# Nanobody design against a MarR family regulator

The target was a MarR family transcriptional regulator: MIKLKRVYLDAEEEDGFRILVDRLWPRGISKEKAHLDLWLKEIAPSNEARKAFDHVPERFASFAKKYQQELSFEEEKTRAVSELTQLMKEHPVITFVYGAKNEHQNHAVVLKEFIEKEVYK

Starting nanobody, numbered sequentially along its chain: QWQLVESGGGLVQAGGSLRLSCTASGFTFRNSIMGWYRQTAGNEREWVAFIDTGGSPDYADSVEGRFTISRDNAKNTVYLQMNSLKPEDTAVYYCAARESLRFRPRGPIYWGQGTPVTVSS

Modelled complex:
């Protein structure tokens, strides 16, 4: 099971294995407060993809396509996806932790959908 | 041993069409995600299109509506139909392949040698 949670919300036992999926450390939160089990920055979108999106809602569909192809065809990202897939076998619950304010239009949502297609389909 | 062979490139006038093909051998094509990339001199490769194992396509914004990716699993071939070509589509076009993580979690990414496309005004 994959859950999504903003890093600024309190960690809960029900979160299971907590993975930060941002490239940069989120501002204003310590490692102690974040309660992360892993920082998997290699899985985050490229700087090019993130800059092109720039949190503009109308650009989210294009961003999602770009990020999905990065997850499929960039070697660093394919290795990170492989590591994540192995962790999913070891942990019944994994939470993708992210900094973005928009809970519906962010890279963690795209990553969850990609992994669920690749693993369960 | 893996092989990807692109064909169908050439010189075409603006507004024209070309159909690229990429034939794969040495792996299970129907279990693979296929993509097209392009590259101009001095620049990084740019994603053009990809098609998943189920035949669902996605396109970069710059080509959506003009290009169509398709696959024929019986022929181990992926196609890129390029319509309404513009001079800015001039590039070397590369085919890429990776087996779905469901079948090969740590499989390599394979690249063809490329087929040049020149669109004159």
């Amino acid at each position: 099971m994959i859950k999504l949670k903003r890093v600024y919300l309190d960690a809960e036992e029900e979160d299971g294995f907590r993975i930060l999926v941002d490239r940069l450390w989120p501002r204003g939160i310590s490692k102690e407060k974040a309660h992360l089990d892993l920082w998997l920055k290699e899985i985050a979108p490229s700087n090019e993809a993130r800059k092109a999106f720039d949190h503009v809602p109308e650009r989210f569909a294009s961003f999602a396509k770009k990020y999905q192809q990065e997850l499929s065809f960039e070697e660093e990202k394919t290795r990170a996806v492989s590591e994540l897939t192995q962790l999913m076998k070891e942990h019944p619950v994994i939470t993708f932790v992210y900094g973005a304010k928009n809970e519906h239009q962010n890279h963690a949502v795209v990553l969850k959908e990609f992994i669920e297609k690749e693993v369960y389909k | 041993q893996w092989q990807l062979v692109e064909s169908g490139g050439g010189l075409v006038q603006a507004g024209g069409s070309l159909r690229l093909s990429c034939t794969a051998s040495g792996f299970t094509f129907r279990n693979s995600i296929m993509g097209w990339y392009r590259q101009t001199a001095g620049n990084e490769r740019e994603w053009v299109a990809f098609i998943d194992t189920g035949g669902s396509p996605d396109y970069a914004d710059s080509v959506e509506g003009r290009f169509t990716i398709s696959r024929d699993n019986a022929k181990n071939t992926v196609y890129l139909q390029m319509n309404s070509l513009k001079p800015e589509d001039t590039a070397v076009y590369y085919c890429a392949a990776r087996e779905s993580l469901r079948f090969r979690p740590r499989g390599p990414i394979y690249w063809g040698q490329g087929t040049p496309v020149t669109v004159s005004s």

Every structure and binding outcome here came from computation, not measurement.

## Trial 1: p.Ile33Tyr, p.Ala96Gln, p.Pro105Trp

If tested, p.Ile33Tyr with p.Ala96Gln and p.Pro105Trp was predicted to come out far behind the parent, here the starting design. The binder's Ile33 (CDR1) and Ala96 (CDR3) had rested against target Phe73, while the backbone of Pro105 (CDR3) hydrogen-bonded to target Ser82. The variant could not be placed reliably. Crowding around Phe73 was plausible, but no single change could be blamed.

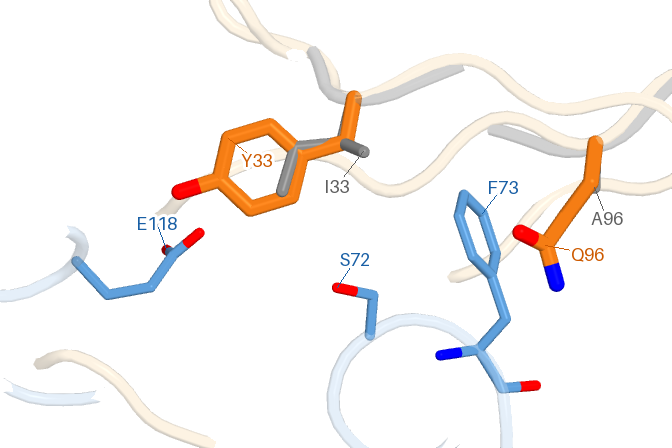
The changes p.Ile33Tyr and p.Ala96Gln, overlaid on the parent's pose near target Phe73, with old side chains gray, new ones orange and target residues blue. These views use one predicted model apiece and draw its polar contacts as dashes; a bond that most other predictions lack is treated as absent in the text.

## Trial 2: p.Ala96Phe

With p.Ala96Phe, the binder was expected to bind far less tightly than the parent. Alanine's methyl group had met target Phe73, and no dependable pose emerged with phenylalanine. Two aromatic rings can pair well, but this spot probably lacked room for the second.

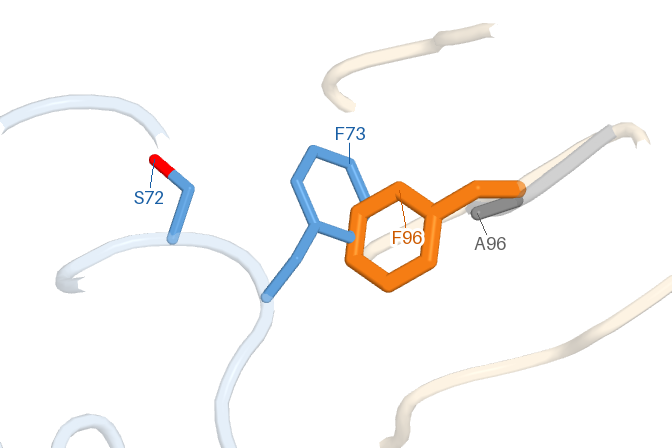
The change p.Ala96Phe, overlaid on the parent's pose beside target Ser72 and Phe73.

## Trial 3: p.Ser100Asp

The binder carrying p.Ser100Asp underperformed the parent in predicted binding. Ser100 in CDR3 had hydrogen-bonded to target Glu118. Aspartate would replace that donor with a negative charge facing another, so repulsion was a reasonable guess, although the variant's placement was uncertain.

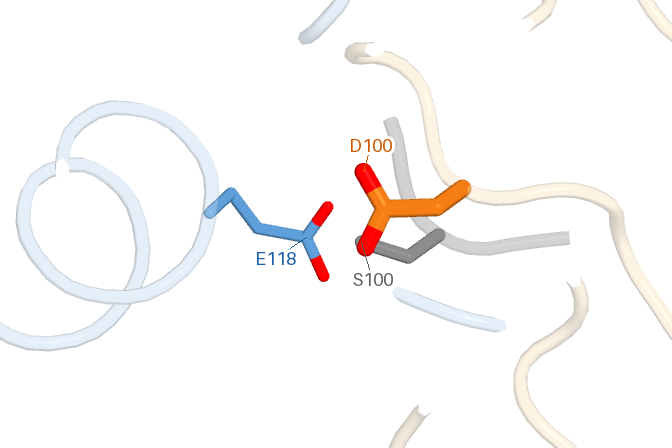
The change p.Ser100Asp beside target Glu118.

## Trial 4: p.Ile33Leu

The thing to know about p.Ile33Leu is that it weakened the modelled interaction. Isoleucine had lain against target Phe73, whereas leucine gave no trustworthy pose. The two are similarly hydrophobic and equal in size, which suggested that the branching pattern mattered.

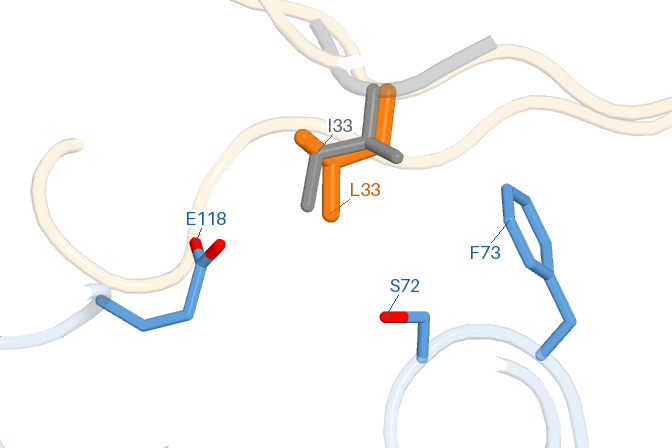
The change p.Ile33Leu near target Ser72, Phe73 and Glu118.

## Trial 5: p.Met34Phe, p.Ala97Tyr, p.Ser100His

By the model's reckoning, p.Met34Phe, p.Ala97Tyr and p.Ser100His made a far weaker binder than the parent. Met34 (CDR1) and Ala97 (CDR3) had only grazed target Phe73, while Ser100 bonded to target Glu118. No convincing complex emerged. Positions 34 and 97 usually help support a nanobody's loops, so bulky rings may have distorted them.

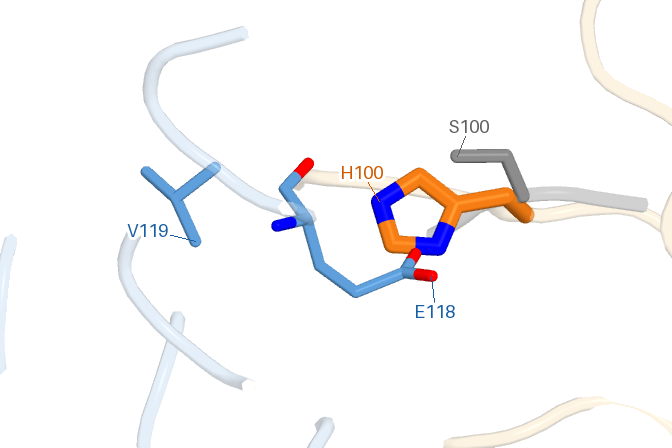
The change p.Ser100His, overlaid on the parent's pose near target Glu118 and Val119.

## Trial 6: p.Phe50Ile, p.Leu101Asn, p.Ile109Val

Put to the test, p.Phe50Ile, p.Leu101Asn and p.Ile109Val would be expected to finish far behind the parent. Phe50 (CDR2) had brushed target Gln69 and Phe73. In CDR3, Leu101 had leaned on target Val81 and Glu118, and Ile109 on target Phe73, Glu74 and Glu75. The new contacts were unresolved, though putting polar asparagine against hydrophobic Val81 was one possible cost.

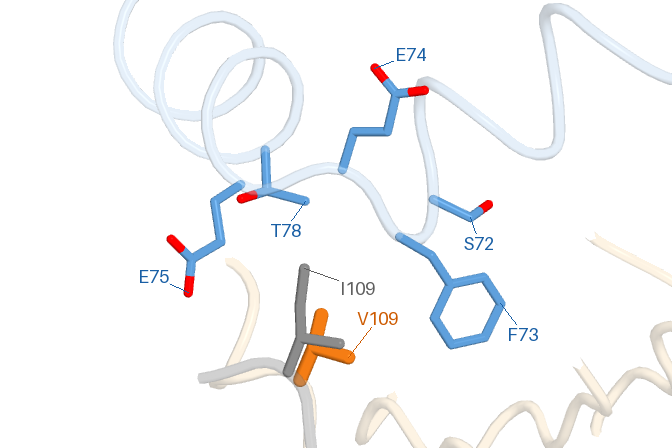
The change p.Ile109Val near target Phe73, Glu74 and Glu75.

## Trial 7: p.Ala97Val

With p.Ala97Val, the binder was expected to bind about as tightly as the parent. Either side chain only skimmed target Phe73. The binder's Phe50 and Arg98 gained packing on that ring, but its Ser100 lost the hydrogen bond to target Glu118 and its Leu101 stopped packing there. Gains and losses may have cancelled, and the change was not kept.

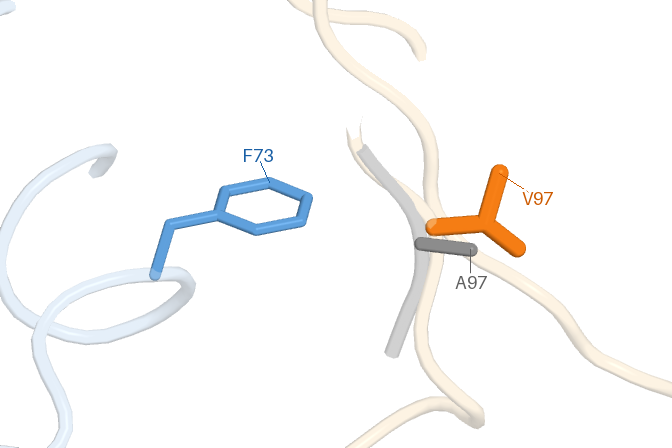
The change p.Ala97Val beside target Phe73.

## Trial 8: p.Ile33Val

Carrying p.Ile33Val, the binder outperformed the parent in computed binding. Valine kept the contact with target Phe73, and the binder's Phe50 now settled against that ring too. Unlike leucine, valine retains isoleucine's beta branch, and being one carbon smaller it may have allowed a closer fit. This variant became the parent.

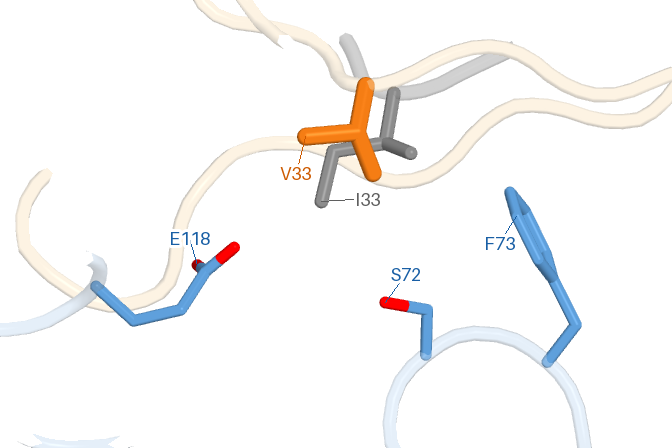
The change p.Ile33Val near target Ser72, Phe73 and Glu118.

## Trial 9: p.Gly35Leu, p.Ser100Val, p.Arg106Leu

The main point about p.Gly35Leu, p.Ser100Val and p.Arg106Leu is that together they greatly weakened the predicted interaction. Gly35 (CDR1) had scarcely reached target Phe73, and Arg106 (CDR3) was equally marginal at target Ser82. The variant had no reliable pose. Valine cannot make Ser100's side-chain hydrogen bond to target Glu118, and leucine may have filled space that glycine left open.

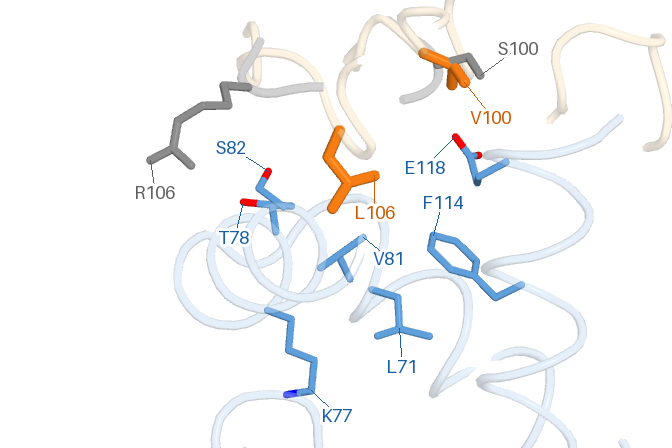
The changes p.Arg106Leu and p.Ser100Val, overlaid on the parent's pose near target Ser82 and Glu118.

## Trial 10: p.Phe50Ser

The model judged the p.Phe50Ser variant about as good a binder as the parent. Serine gave up the packing on target Phe73, while the binder's Ile109 gained contact with target Glu74 and its Arg98 left target Ser72. The ring at position 50 seemed dispensable in this background, but the parent was retained.

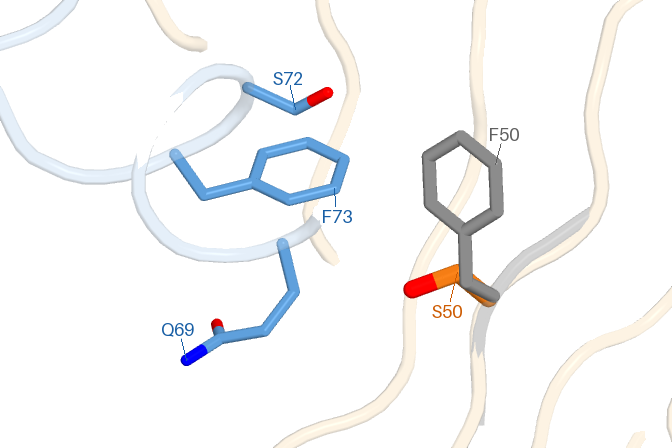
The change p.Phe50Ser near target Gln69 and Phe73.

## Trial 11: p.Asp52Thr, p.Asp58Asn, p.Arg106Ser

If tested, p.Asp52Thr, p.Asp58Asn and p.Arg106Ser were predicted to come out roughly level with the parent. In CDR2, Thr52 lost aspartate's salt bridge to target Lys117, while Asn58 stayed against target Lys65. The binder's Ser106 gained a hydrogen bond to target Ser82, but its Ser100 lost the one to target Glu118. This looked like an even trade, and nothing was carried forward.

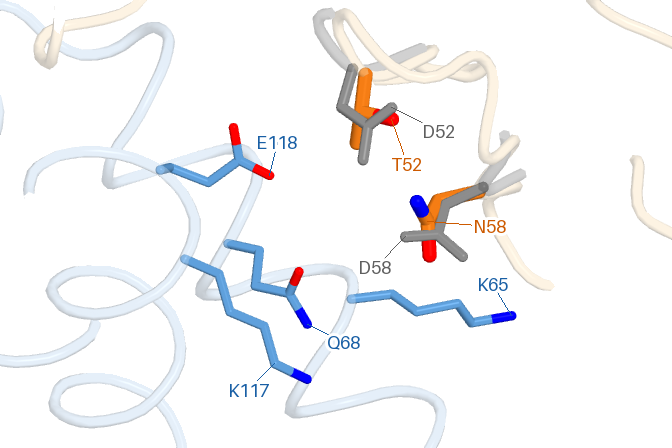
The changes p.Asp58Asn and p.Asp52Thr with target Lys65, Gln68, Lys117 and Glu118.

## Trial 12: p.Val33Met, p.Tyr59Phe, p.Arg106Leu

With p.Val33Met, p.Tyr59Phe and p.Arg106Leu, binding was expected to be less tight than the parent's. Met33 lay against target Ser72 instead of Phe73. Phe59 (CDR2), like tyrosine, hardly met target Lys65, and Leu106 gained packing on target Ser82. Losing valine's compact fit against the ring was a likely cost, though it was not isolated.

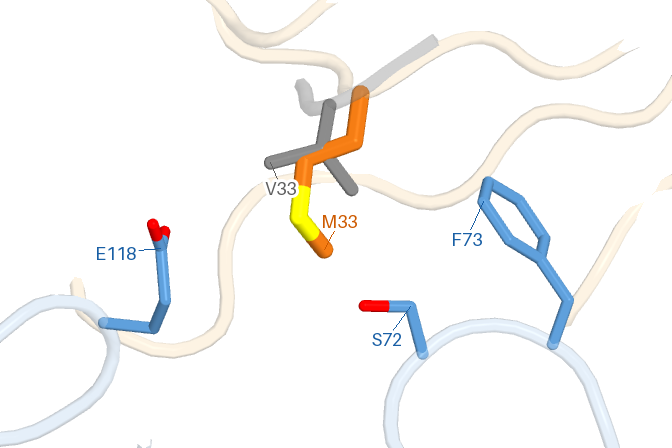
The change p.Val33Met near target Ser72 and Phe73.

## Trial 13: p.Asp58Asn, p.Leu101Phe, p.Ile109Val

The binder bearing p.Asp58Asn, p.Leu101Phe and p.Ile109Val far outperformed the parent in predicted binding. Where Leu101 had met target Val81 and Glu118, Phe101 reached target Thr78, Val81, Phe114 and Val119, a largely hydrophobic patch that would suit a broad ring.

Asn58 remained against target Lys65, and Val109 kept target Phe73 while giving up Glu75 and Thr78. The binder's Phe50 added packing on target Gln68 and Gln69, and its Tyr59 backbone hydrogen-bonded to target Lys65. All three changes joined Val33 in the new parent.

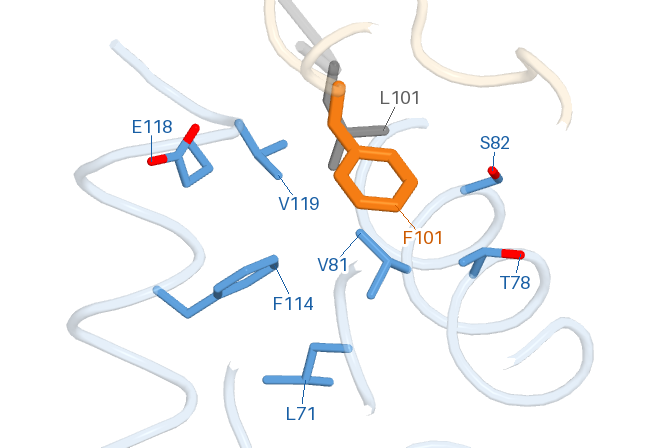
The change p.Leu101Phe among target Thr78, Val81, Phe114 and Val119.

## Trial 14: p.Gly35Tyr, p.Phe50Gln, p.Tyr59Asp

The upshot of p.Gly35Tyr, p.Phe50Gln and p.Tyr59Asp was a much weaker modelled interaction. In the parent, Gly35 sat near target Phe73, Phe50 covered target Gln68, Gln69 and Phe73, and Tyr59 bonded to target Lys65. The variant could not be positioned with confidence. As in trial 9, bulk at position 35 was a suspect.

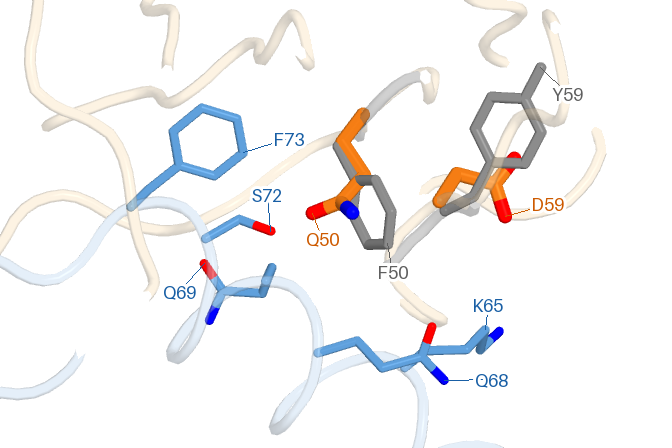
The changes p.Phe50Gln and p.Tyr59Asp, overlaid on the parent's pose near target Lys65, Gln69 and Phe73.

## Trial 15: p.Asn58Glu, p.Ser100His, p.Phe101Val

By the model's estimate, p.Asn58Glu, p.Ser100His and p.Phe101Val gave a far weaker binder than the parent. Glu58 only grazed target Lys65, and Val101 met target Ser82 and Glu118 instead of the hydrophobic patch. His100 still hydrogen-bonded to target Glu118, and the binder's Arg98 gained a salt bridge there. That apparently could not offset the losses, which included binder Arg102's packing on target Val119 and Lys121.

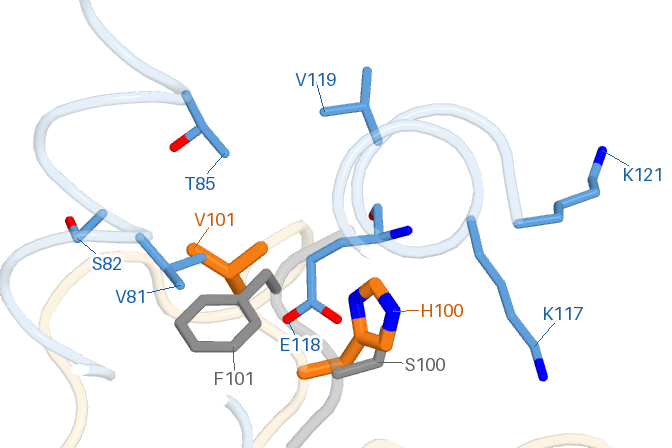
The changes p.Phe101Val and p.Ser100His near target Val81, Ser82 and Glu118.

## Trial 16: p.Met34Gly, p.Gly35Tyr, p.Asn58Glu

In a test, p.Met34Gly, p.Gly35Tyr and p.Asn58Glu would be expected to trail the parent by a wide margin. Met34 and Gly35 had bordered target Phe73, and Asn58 had rested on target Lys65. With no credible pose, contacts could not explain the result. A hollowed nanobody core or crowding at position 35 were both possible.

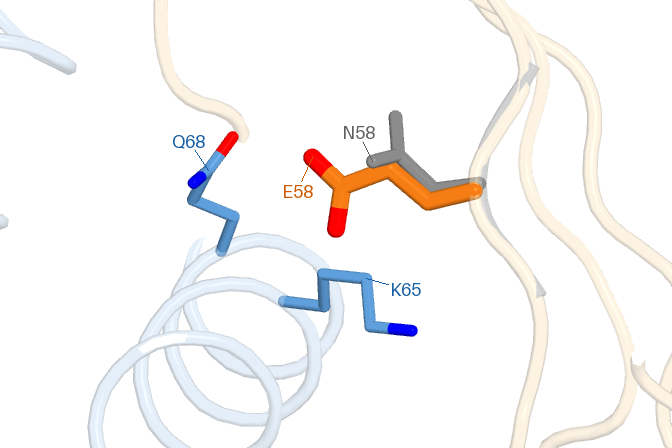
The change p.Asn58Glu, overlaid on the parent's pose near target Lys65 and Gln68.

## Trial 17: p.Phe101Leu

With p.Phe101Leu, the binder was expected to bind less tightly than the parent. Leucine returned to target Val81 and Glu118, losing Thr78, Phe114 and Val119. This reversion isolated Phe101 as a contributor to trial 13's gain, without showing that it supplied all of it.

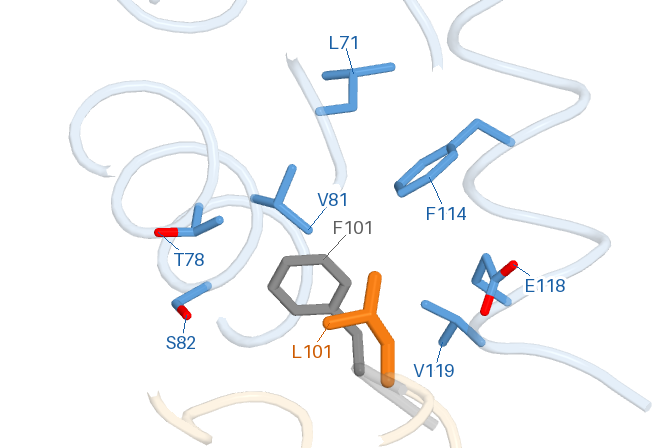
The change p.Phe101Leu among target Thr78, Val81, Phe114, Glu118 and Val119.

## The final design and what the target wants

The best design came from trial 13 and carried p.Ile33Val, p.Asp58Asn, p.Leu101Phe and p.Ile109Val. It was predicted to bind far better than the start, with moderate confidence in its interface.

Final sequence: QWQLVESGGGLVQAGGSLRLSCTASGFTFRNSVMGWYRQTAGNEREWVAFIDTGGSPNYADSVEGRFTISRDNAKNTVYLQMNSLKPEDTAVYYCAARESFRFRPRGPVYWGQGTPVTVSS

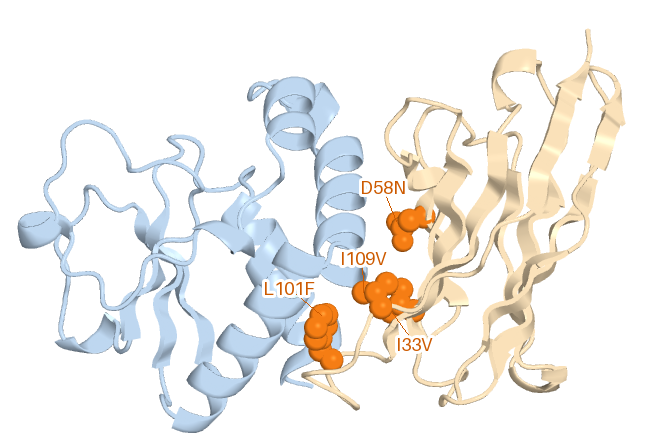
The final complex, with the target pale blue, the binder pale orange and side chains that differ from the start as orange spheres.

The predictions favored compact side chains around target Phe73, with Val33 and Ala96 best supported and Val109 alongside. They also favored an aromatic ring at binder position 101, spanning target Thr78, Val81, Phe114 and Val119. Polar contacts completed the modelled interface: binder Ser100 and the Arg102 backbone with target Glu118, binder Tyr37 with target Gln69, and binder Glu64 with target Lys65.

The predictions argued against leucine at binder position 33, a large ring at 96, an acid at 100 and a smaller side chain at 101. Keeping Gly35 also looked prudent, although its bulky replacements were only tried alongside other changes.